# Reading an interface: minibinder substitutions against a DUF1826 protein

The target is a DUF1826 domain-containing protein from Alphaproteobacteria: MNVVDFPARGEACSVLQARDASALPGIKQPGVAAAIWQRDPAPEFANWISGLPPEKLPKLRSLVGVDALEGCIQAACSLAGTPAGPERDMLAGDIAALGFLMSEIMETPLLHVRLEVVTTNACRRFHVDNMTARLLCTYLGAGTQLAQPGAEAAPLSVSSGSAVLLRGRRWPGKEQTALLHRSPPIEGTGETRFLAVIDPAMDHEPQETLH

The starting minibinder has 66 residues: MKKRTKVAVLEEIDEDGNLIFFVFERITNLDDPSDTEDYYVVYDEDGEIIKAWLYEGGLLRQIYLR

In silico complex, binder last:
């Protein structure tokens, strides 16, 4: 029997970028492993968040329904002592709106949401997450880095304020996710990083056997 | 003078199986094209607004919830 060279397994490694929210549903297009909604938050917001001591940035790690997300973010802000006002409302509202988009794109009303304050991370390896998908938005500091396999020395940085939706290893269908990503290495820079991470809840729920 | 343009229309099915439309609308000032406003609106199949956001200052702000 002659061995016919099979085409390389269908891999998703493309990065789709746009300056409007329609970029995010583009994650469903063939070959797209990352979708970036490029955004430039106004100086008022950027100055406000960069002026906060890190301990006043909200933290969260919770399973939450999409309709309850804004309230959960506001409660996390109150607990951390985040100053009330229009910029805090912008932060909570934006995260909740990204959660709504994620819930529609991934067809799930339940999300796992993290708000993280990062002041140290040693060198992180480029990887693909073991999940269906993940949405990230960095509101302070350096954004997520993306790299093609074999080209990790020349990563693409997602700008602060931009939203990025990433396919994980468990993305449905025949394409295998090949695009890599990591948190930027910021240890020793004096930088504080603050980001929202939004996942489908089913990637984090205890599994029950289904028929 | 301001001009309203539909930038994109996405058809989606919500968690209850209802058809919804996510519409990106841009209002452009024809005398100053840098003066633009983006609205993101979710409509039900009858054309009624379910949710809407204004994209201003680089972030989304909810301006309507039914």
């Amino acid at each position: 029997m002659n061995v016919v060279d099979f085409p390389a397994r269908g891999e998703a490694c493309s990065v789709l970028q746009a300056r409007d929210a329609s970029a995010l549903p583009g994650i469903k297009q063939p070959g797209v492993a990352a979708a970036i909604w490029q955004r430039d938050p106004a100086p008022e917001f950027a100055n406000w968040i960069s002026g906060l001591p890190p301990e006043k940035l909200p933290k969260l790690r919770s399973l939450v329904g999409v309709d309850a997300l804004e309230g959960c973010i506001q409660a996390a802000c109150s607990l951390a002592g985040t100053p009330a006002g229009p910029e805090r409302d912008m932060l909570a509202g934006d995260i909740a709106a990204l959660g709504f988009l994620m819930s529609e794109i991934m067809e799930t009303p339940l999300l796992h949401v993290r708000l993280e304050v990062v002041t140290t991370n040693a060198c992180r390896r480029f990887h693909v997450d073991n999940m269906t998908a993940r949405l990230l938005c960095t509101y302070l500091g350096a954004g997520t880095q993306l790299a093609q396999p074999g080209a990790e020395a020349a990563p693409l940085s997602v700008s602060s304020g931009s939203a990025v939706l990433l396919r994980g290893r468990r993305w449905p269908g025949k394409e295998q996710t090949a695009l890599l990503h990591r948190s930027p290495p910021i240890e020793g820079t004096g930088e504080t990083r603050f980001l929202a991470v939004i996942d489908p809840a089913m990637d984090h729920e205890p599994q029950e056997t289904l028929h | 003078m301001k001009k309203r343009t539909k930038v994109a229309v996405l058809e989606e099915i919500d968690e209850d199986g209802n058809l919804i439309f996510f519409v990106f609308e841009r209002i452009t000032n024809l005398d100053d094209p840098s003066d633009t406003e983006d609205y993101y609106v979710v409509y039900d199949e009858d054309g009624e607004i379910i949710k809407a956001w204004l994209y201003e200052g680089g972030l989304l702000r909810q301006i309507y919830l039914r």

The binder lays its strands against a largely helical site. There the target offers a hydrophobic surface that includes Ala21, Pro25, Trp37, Ala97, Phe100 and Leu101, along with acidic residues such as Asp20, Asp67, Asp94 and Glu104.

Every structure and outcome here is computed, with nothing measured in a lab. Each design makes one substitution in the incumbent, the best binder so far, which is initially the starting sequence.

## Phenylalanine 22 to isoleucine

Q: Should I expect phenylalanine 22 to isoleucine to leave binding intact, or change it?

A: Leave it intact, by prediction. On the binder's second strand, Phe22 rests against target Leu101. Isoleucine keeps that contact and also meets target Phe100, so a branched hydrophobic side chain seems adequate in this setting. Without a clear gain, the incumbent stays.

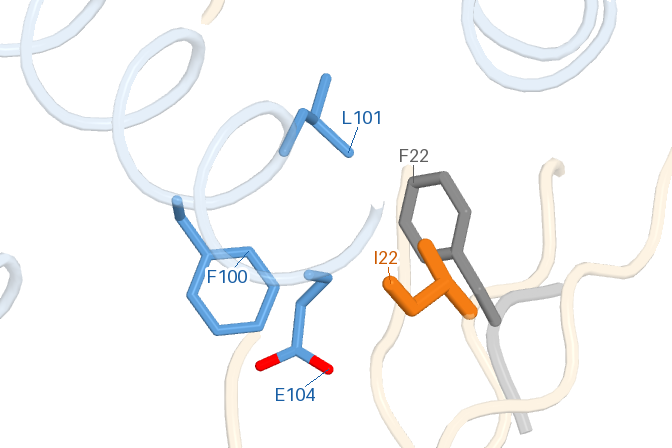
Phenylalanine 22 to isoleucine, with the old side chain gray, the new one orange, and target Phe100, Leu101 and Glu104 blue. Only one of the repeated predictions is pictured each time, with dashes for its possible hydrogen bonds; the text goes by what most predictions agree on, which may be fewer bonds.

## Glycine 57 to lysine

Q: In the computational model, does glycine 57 to lysine tighten or loosen the complex?

A: Neither; the modelled complex is about as tight. This binder loop residue keeps its backbone hydrogen bond with target Ala42. Lysine adds packing against target Ala42 and Met90 and a salt bridge to Glu44, but the cost of ordering a flexible side chain may cancel those gains. Gly57 stays.

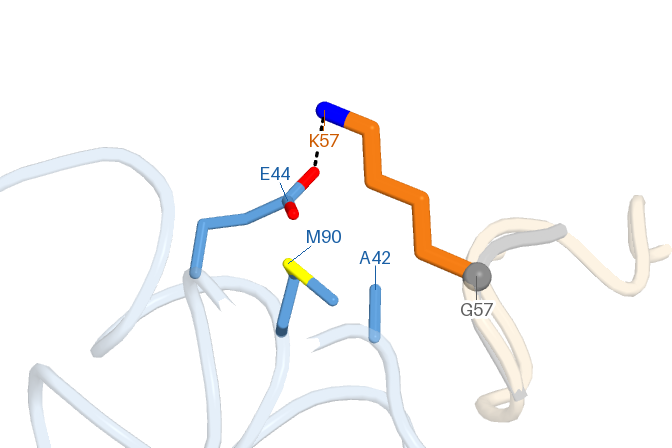
Glycine 57 to lysine, beside target Ala42, Glu44 and Met90.

## Leucine 10 to isoleucine

Q: Weaker or stronger: the binder with leucine 10 to isoleucine?

A: Neither, according to the prediction. Both isomers reach target Pro25 from the first strand, which suggests that this contact tolerates a change in branching. Binder Leu59 also picks up target Tyr139, to no evident benefit, and Leu10 is retained.

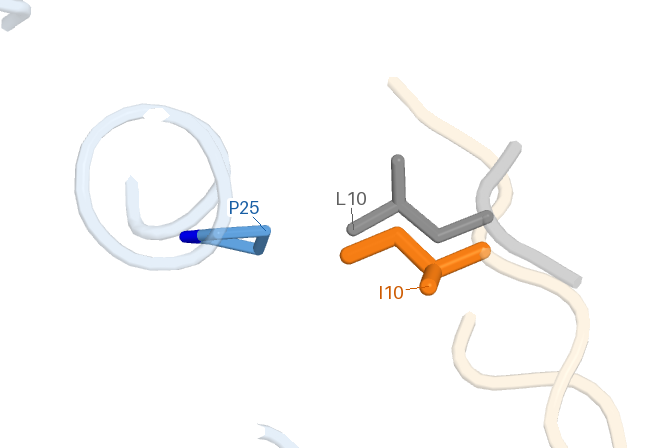
Leucine 10 to isoleucine, beside target Pro25.

## Leucine 60 to phenylalanine

Q: How does the leucine 60 to phenylalanine design stack up against the incumbent?

A: Behind it on predicted binding. Leu60, on the binder's fifth strand, nestles against target Trp37 and Ala97 while its backbone hydrogen-bonds to Asp94. The ring may be too bulky for that space, but the variant cannot be placed reliably on the target, so its contacts are unknown. Leu60 stays.

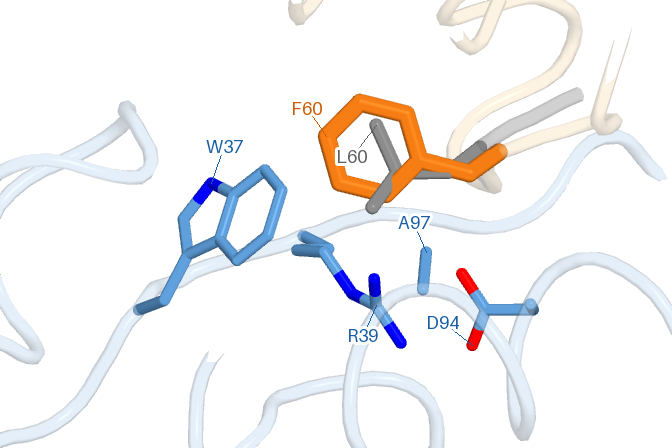
Leucine 60 to phenylalanine, with target Trp37, Arg39, Asp94 and Ala97.

## Tyrosine 40 to leucine

Q: After tyrosine 40 to leucine, does the binder bind more or less avidly?

A: Apparently neither; predicted binding looks unchanged. On the third strand, Tyr40 touches target Ala21 and Trp37, whereas leucine touches Ala21 and Leu101. Elsewhere, binder Leu10 meets target Ser22, binder Glu12 pairs with target Lys28, and binder Tyr64 hydrogen-bonds to target Glu70. These additions may offset the missing ring. The incumbent keeps Tyr40.

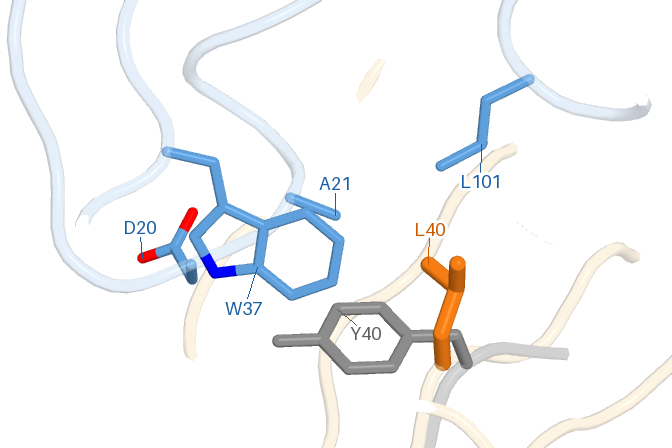
Tyrosine 40 to leucine, with target Asp20, Ala21, Trp37 and Leu101.

## Glutamate 12 to asparagine

Q: Should I expect glutamate 12 to asparagine to leave binding intact, or change it?

A: Change it, and the prediction is far better. On the first strand, Glu12 only grazes target Lys28 and Glu104, while asparagine hydrogen-bonds to Glu104. The likely lesson is that a neutral amide can donate a bond to a carboxylate that glutamate would repel. A salt bridge also appears between binder Arg26 and target Asp20 and may contribute. This design becomes the incumbent.

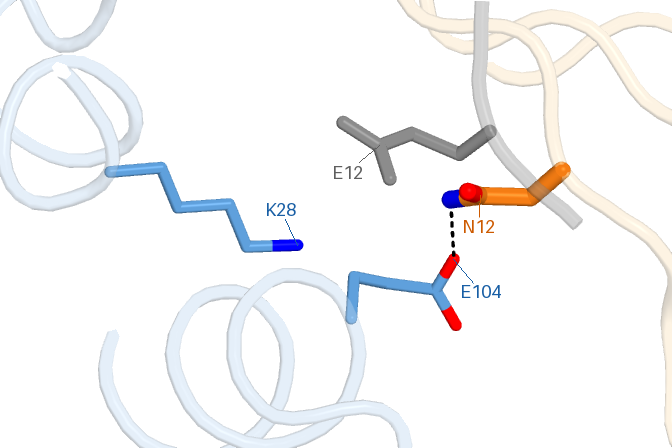
Glutamate 12 to asparagine, beside target Lys28 and Glu104.

## Phenylalanine 22 to isoleucine, alongside Asn12

Q: With Asn12 in place, does phenylalanine 22 to isoleucine tighten or loosen the modelled complex?

A: It loosens the modelled complex. In this incumbent, the binder's ring lies against target Phe100 and Leu101. Isoleucine gives those up for contact with target Glu104, probably a poor exchange for a hydrophobic residue. A substitution tolerated in one sequence can thus be costly in a close relative. Phe22 stays.

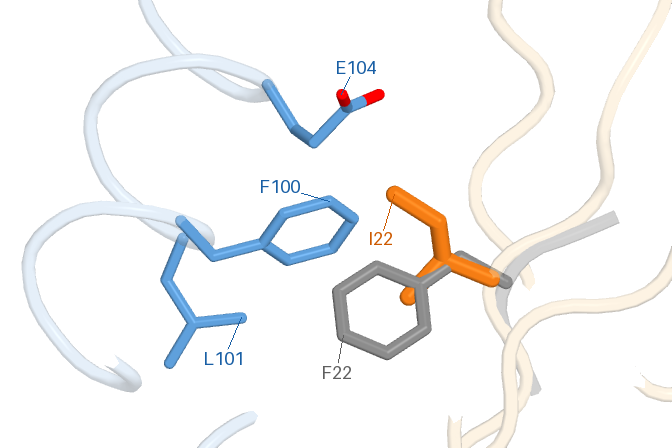
Phenylalanine 22 to isoleucine, with target Phe100, Leu101 and Glu104.

## Asparagine 12 to glutamine

Q: Weaker or stronger: the binder with asparagine 12 to glutamine?

A: Much weaker, as computed. Glutamine carries the same amide one methylene farther out, yet loses the hydrogen bond to target Glu104. Binder Arg26 also parts from target Asp20, and binder Leu59 from target Pro41. Side-chain length evidently matters here along with chemistry, and Asn12 is kept.

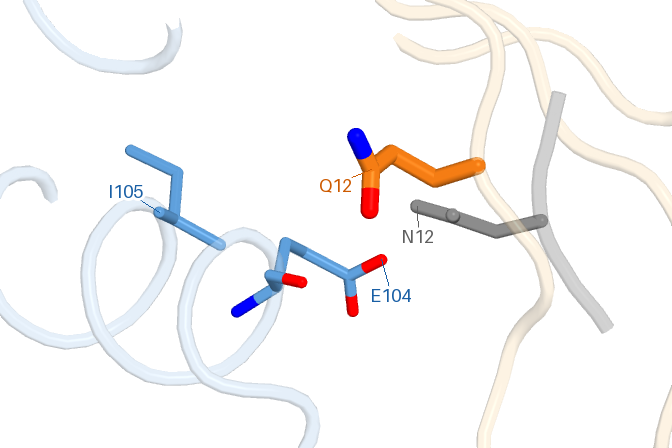
Asparagine 12 to glutamine, beside target Glu104 and Ile105.

## Isoleucine 20 to threonine

Q: How does the isoleucine 20 to threonine design stack up against the incumbent?

A: Far ahead on predicted binding. Either residue, on the second strand, only skims target Glu104. Binder Val9 gains target Ser22 and Pro25, and binder Leu10 gains target Glu104, while binder Glu15, Arg26 and Leu59 lose target Pro109, Asp20 and Pro41, respectively. A smaller, polar residue may suit the acidic neighbour, but the contacts do not explain so large a gain. Thr20 joins Asn12 in the incumbent.

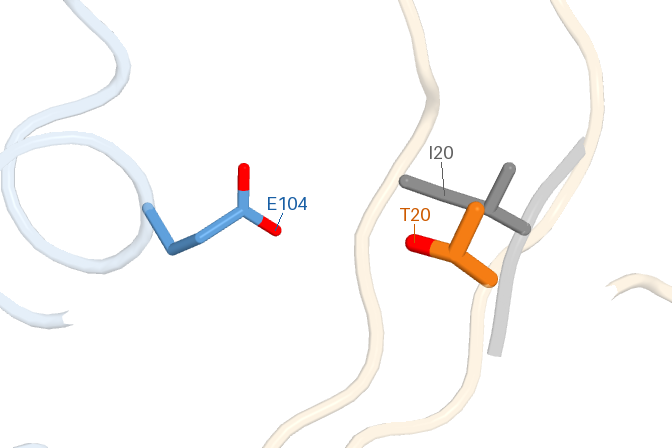
Isoleucine 20 to threonine, beside target Glu104.

## Phenylalanine 22 to tryptophan

Q: After phenylalanine 22 to tryptophan, does the binder bind more or less avidly?

A: Far less avidly, the prediction suggests. Tryptophan keeps phenylalanine's contact with target Leu101 and spreads onto Pro25, Glu104 and Ile105. Meanwhile, binder Val9 and Leu10 lose the packing they have just gained. The larger ring may win its contacts by crowding the first strand. Phe22 remains.

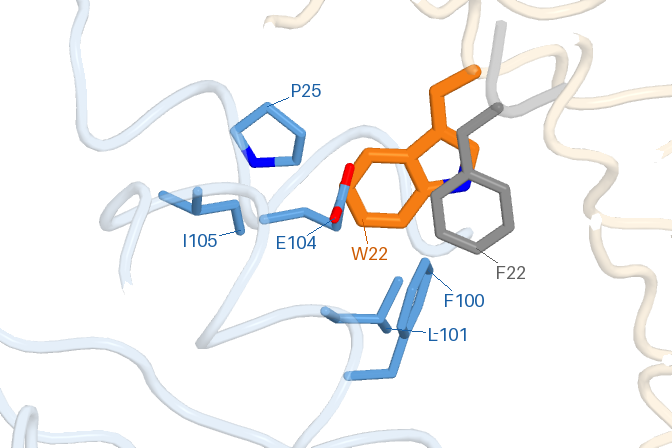
Phenylalanine 22 to tryptophan, with target Pro25, Phe100, Leu101, Glu104 and Ile105.

## Valine 7 to leucine

Q: Should I expect valine 7 to leucine to leave binding intact, or change it?

A: Change it, for the better in the model. On the first strand, Val7 hardly reaches target Asp20 and Ser22, whereas the longer leucine settles against Asp20. Binder Phe22 gains target Glu104 and binder Phe24 gains target Ala21. Together these seem to outweigh some lost packing by binder Val9 and Leu10, and the approach of binder Glu15 to the similarly charged target Asp67. Leu7 is carried forward with Asn12 and Thr20.

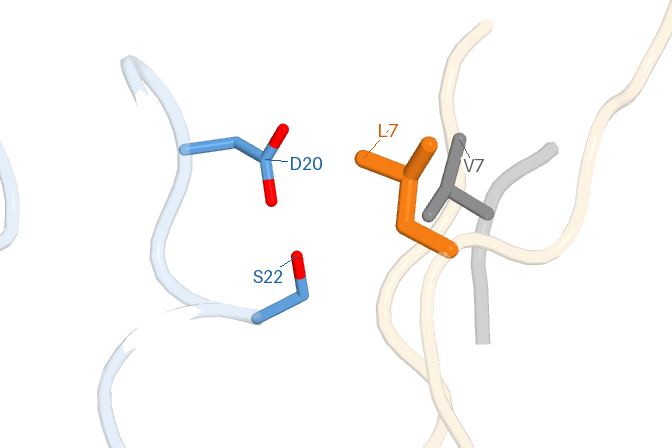
Valine 7 to leucine, beside target Asp20 and Ser22.

## Tyrosine 40 to phenylalanine

Q: In the computational model, does tyrosine 40 to phenylalanine tighten or loosen the complex?

A: It loosens the modelled complex greatly. In this incumbent, Tyr40 hydrogen-bonds to the backbone of target Ala21 and lies against Ala21 and Trp37. Phenylalanine loses these interactions and meets target Leu101, while binder Asn12 loses its packing against target Glu104. Since only the hydroxyl is removed, that group probably holds the ring in position. Tyr40 stays.

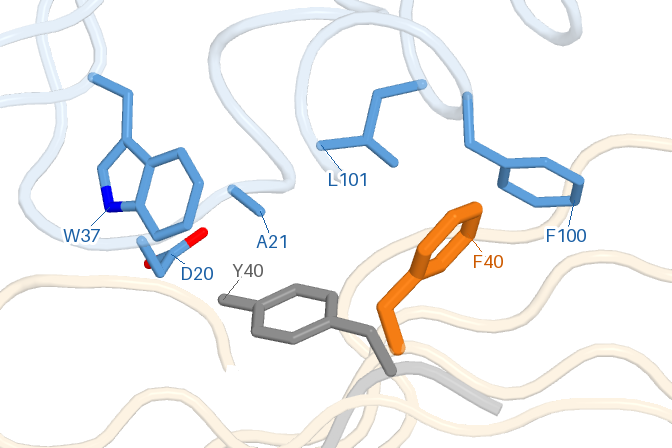
Tyrosine 40 to phenylalanine, with target Asp20, Ala21, Trp37, Phe100 and Leu101.

## Glycine 58 to alanine

Q: Weaker or stronger: the binder with glycine 58 to alanine?

A: Much weaker, by prediction. In the binder loop, Gly58 just brushes target Arg39, Asp40 and Pro41. Alanine makes contact with target Asp40, and binder Glu15 leaves target Asp67, neither of which explains the drop. Perhaps the turn needs backbone angles that favor glycine, or has no room for a methyl group. Gly58 is retained.

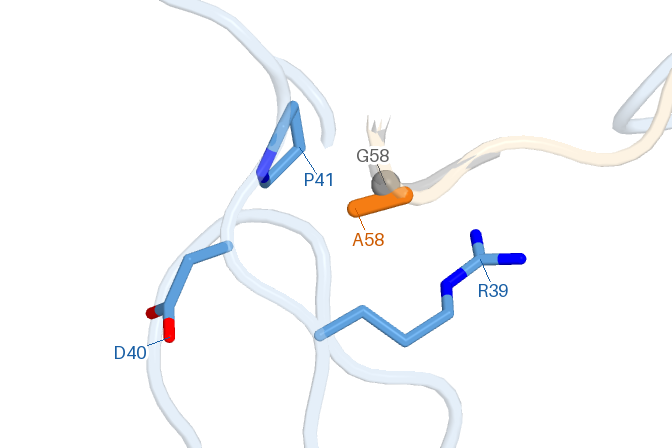
Glycine 58 to alanine, beside target Arg39, Asp40 and Pro41.

## Phenylalanine 24 to valine

Q: How does the phenylalanine 24 to valine design stack up against the incumbent?

A: Far behind on computed binding. From the second strand, Phe24 spans target Ala21, Ser22, Pro25 and Leu101. Valine makes only glancing contact with target Asp20 and Ser22, and binder Asn12 and Phe22 stop packing against target Glu104. Although hydrophobic, valine appears too short to cover this patch. Phe24 stays.

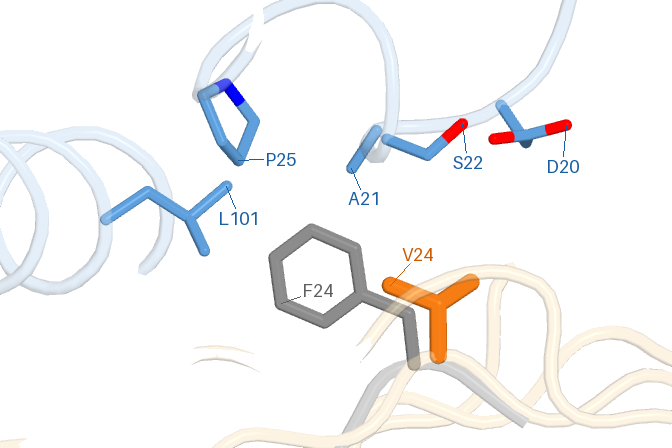
Phenylalanine 24 to valine, with target Asp20, Ala21, Ser22, Pro25 and Leu101.

## Tyrosine 40 to isoleucine

Q: After tyrosine 40 to isoleucine, does the binder bind more or less avidly?

A: Less avidly, it seems from the model. Isoleucine touches target Ala21 and Leu101 but gives up Trp37 and the hydrogen bond to Ala21. Binder Leu10 gains target Ile105, while binder Asn12 loses packing against target Glu104. Leucine may be tolerated in the starting binder because Tyr40 has no such hydrogen bond to lose there. The incumbent stands.

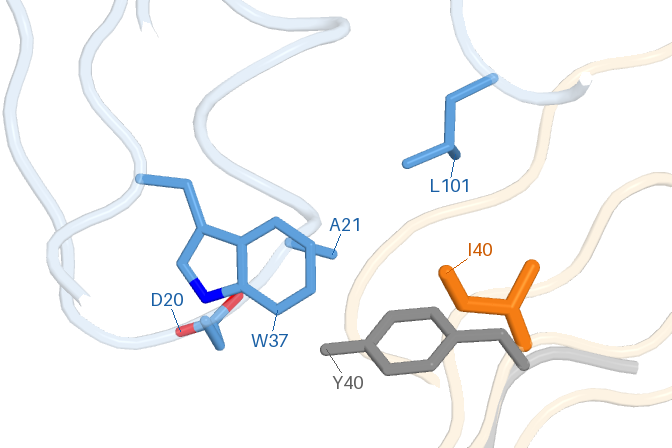
Tyrosine 40 to isoleucine, with target Asp20, Ala21, Trp37 and Leu101.

## Tyrosine 55 to leucine

Q: Should I expect tyrosine 55 to leucine to leave binding intact, or change it?

A: Leave it intact, as modelled. On the fourth strand, Tyr55 leans on target Trp37 and Arg39. Leucine keeps only Trp37, which may be the contact that matters, though binder Glu15 moving away from target Asp67 could also mask a loss. Tyr55 is kept.

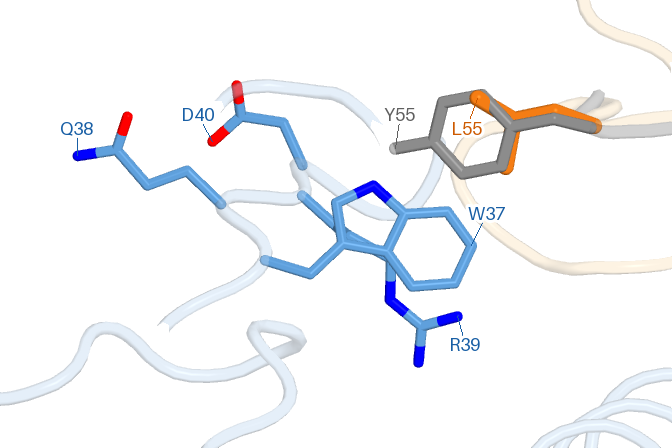
Tyrosine 55 to leucine, with target Trp37, Gln38, Arg39 and Asp40.

## Leucine 60 to tyrosine

Q: In the computational model, does leucine 60 to tyrosine tighten or loosen the complex?

A: It loosens the predicted complex sharply. Leucine fits against target Trp37 and Ala97, but tyrosine yields no trustworthy arrangement to compare. Taken with phenylalanine at this position, the result suggests a space that cannot accommodate an aromatic ring. Leu60 remains.

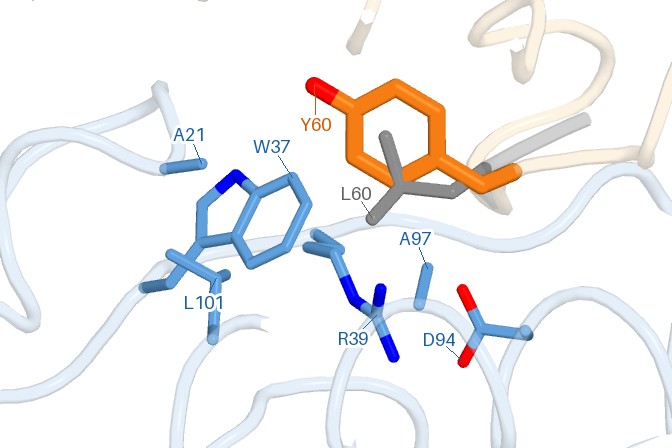
Leucine 60 to tyrosine, with target Ala21, Trp37, Arg39, Asp94, Ala97 and Leu101.

## Phenylalanine 24 to aspartate

Q: Weaker or stronger: the binder with phenylalanine 24 to aspartate?

A: Far weaker, in the prediction. Aspartate abandons the ring's packing and puts a negative charge near target Asp20. Binder Leu7 and Asn12 also lose packing against target Asp20 and Glu104, respectively. As with valine, the uncovered patch is the likely problem, here joined by repulsion. Phe24 stays.

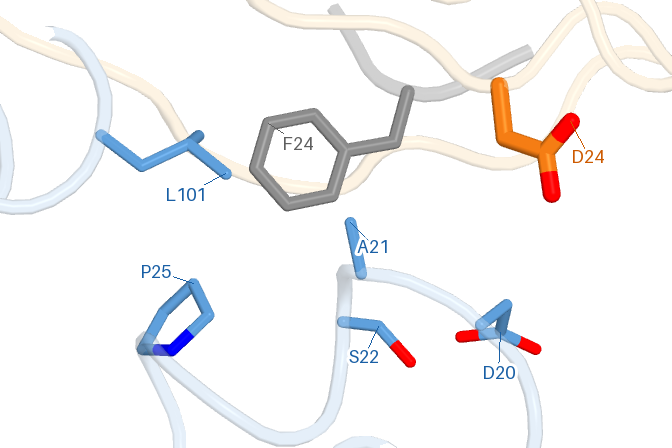
Phenylalanine 24 to aspartate, with target Asp20, Ala21, Ser22, Pro25 and Leu101.

## What this target wants from a binder

The best design combines valine 7 to leucine, glutamate 12 to asparagine and isoleucine 20 to threonine. Its predicted binding is far better than that of the starting binder, and its interface is modelled with confidence.

Its sequence is: MKKRTKLAVLENIDEDGNLTFFVFERITNLDDPSDTEDYYVVYDEDGEIIKAWLYEGGLLRQIYLR

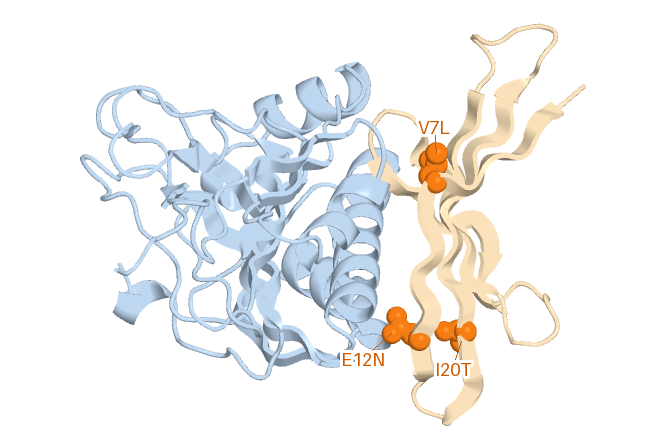
The whole final complex, with the target pale blue, the binder pale orange, and side chains that differ from the start as orange spheres.

The predictions favor a closely fitted hydrophobic core. Binder Phe24 covers target Ala21, Ser22, Pro25 and Leu101, binder Phe22 lies on target Phe100 and Leu101, and binder Leu60 fits against target Trp37 and Ala97. Binder Tyr40 supplies both a ring for target Trp37 and a hydroxyl for the backbone of target Ala21.

Around that core, they favor a short neutral amide at binder position 12 and threonine at 20, both near target Glu104, with leucine at 7 and glycine at 58. Binder positions 10, 55 and 57 tolerate the alternatives tried. Binder Val42, Lys51, Trp53 and Leu59 also contact the target, but their preferences are untested.

The predictions argue against aromatic rings at binder position 60, small or acidic residues at 24, and longer side chains at 12 or 58. In the improved binders, they also argue against resizing Phe22 or giving up the hydroxyl of Tyr40, even when the replacement makes new contacts.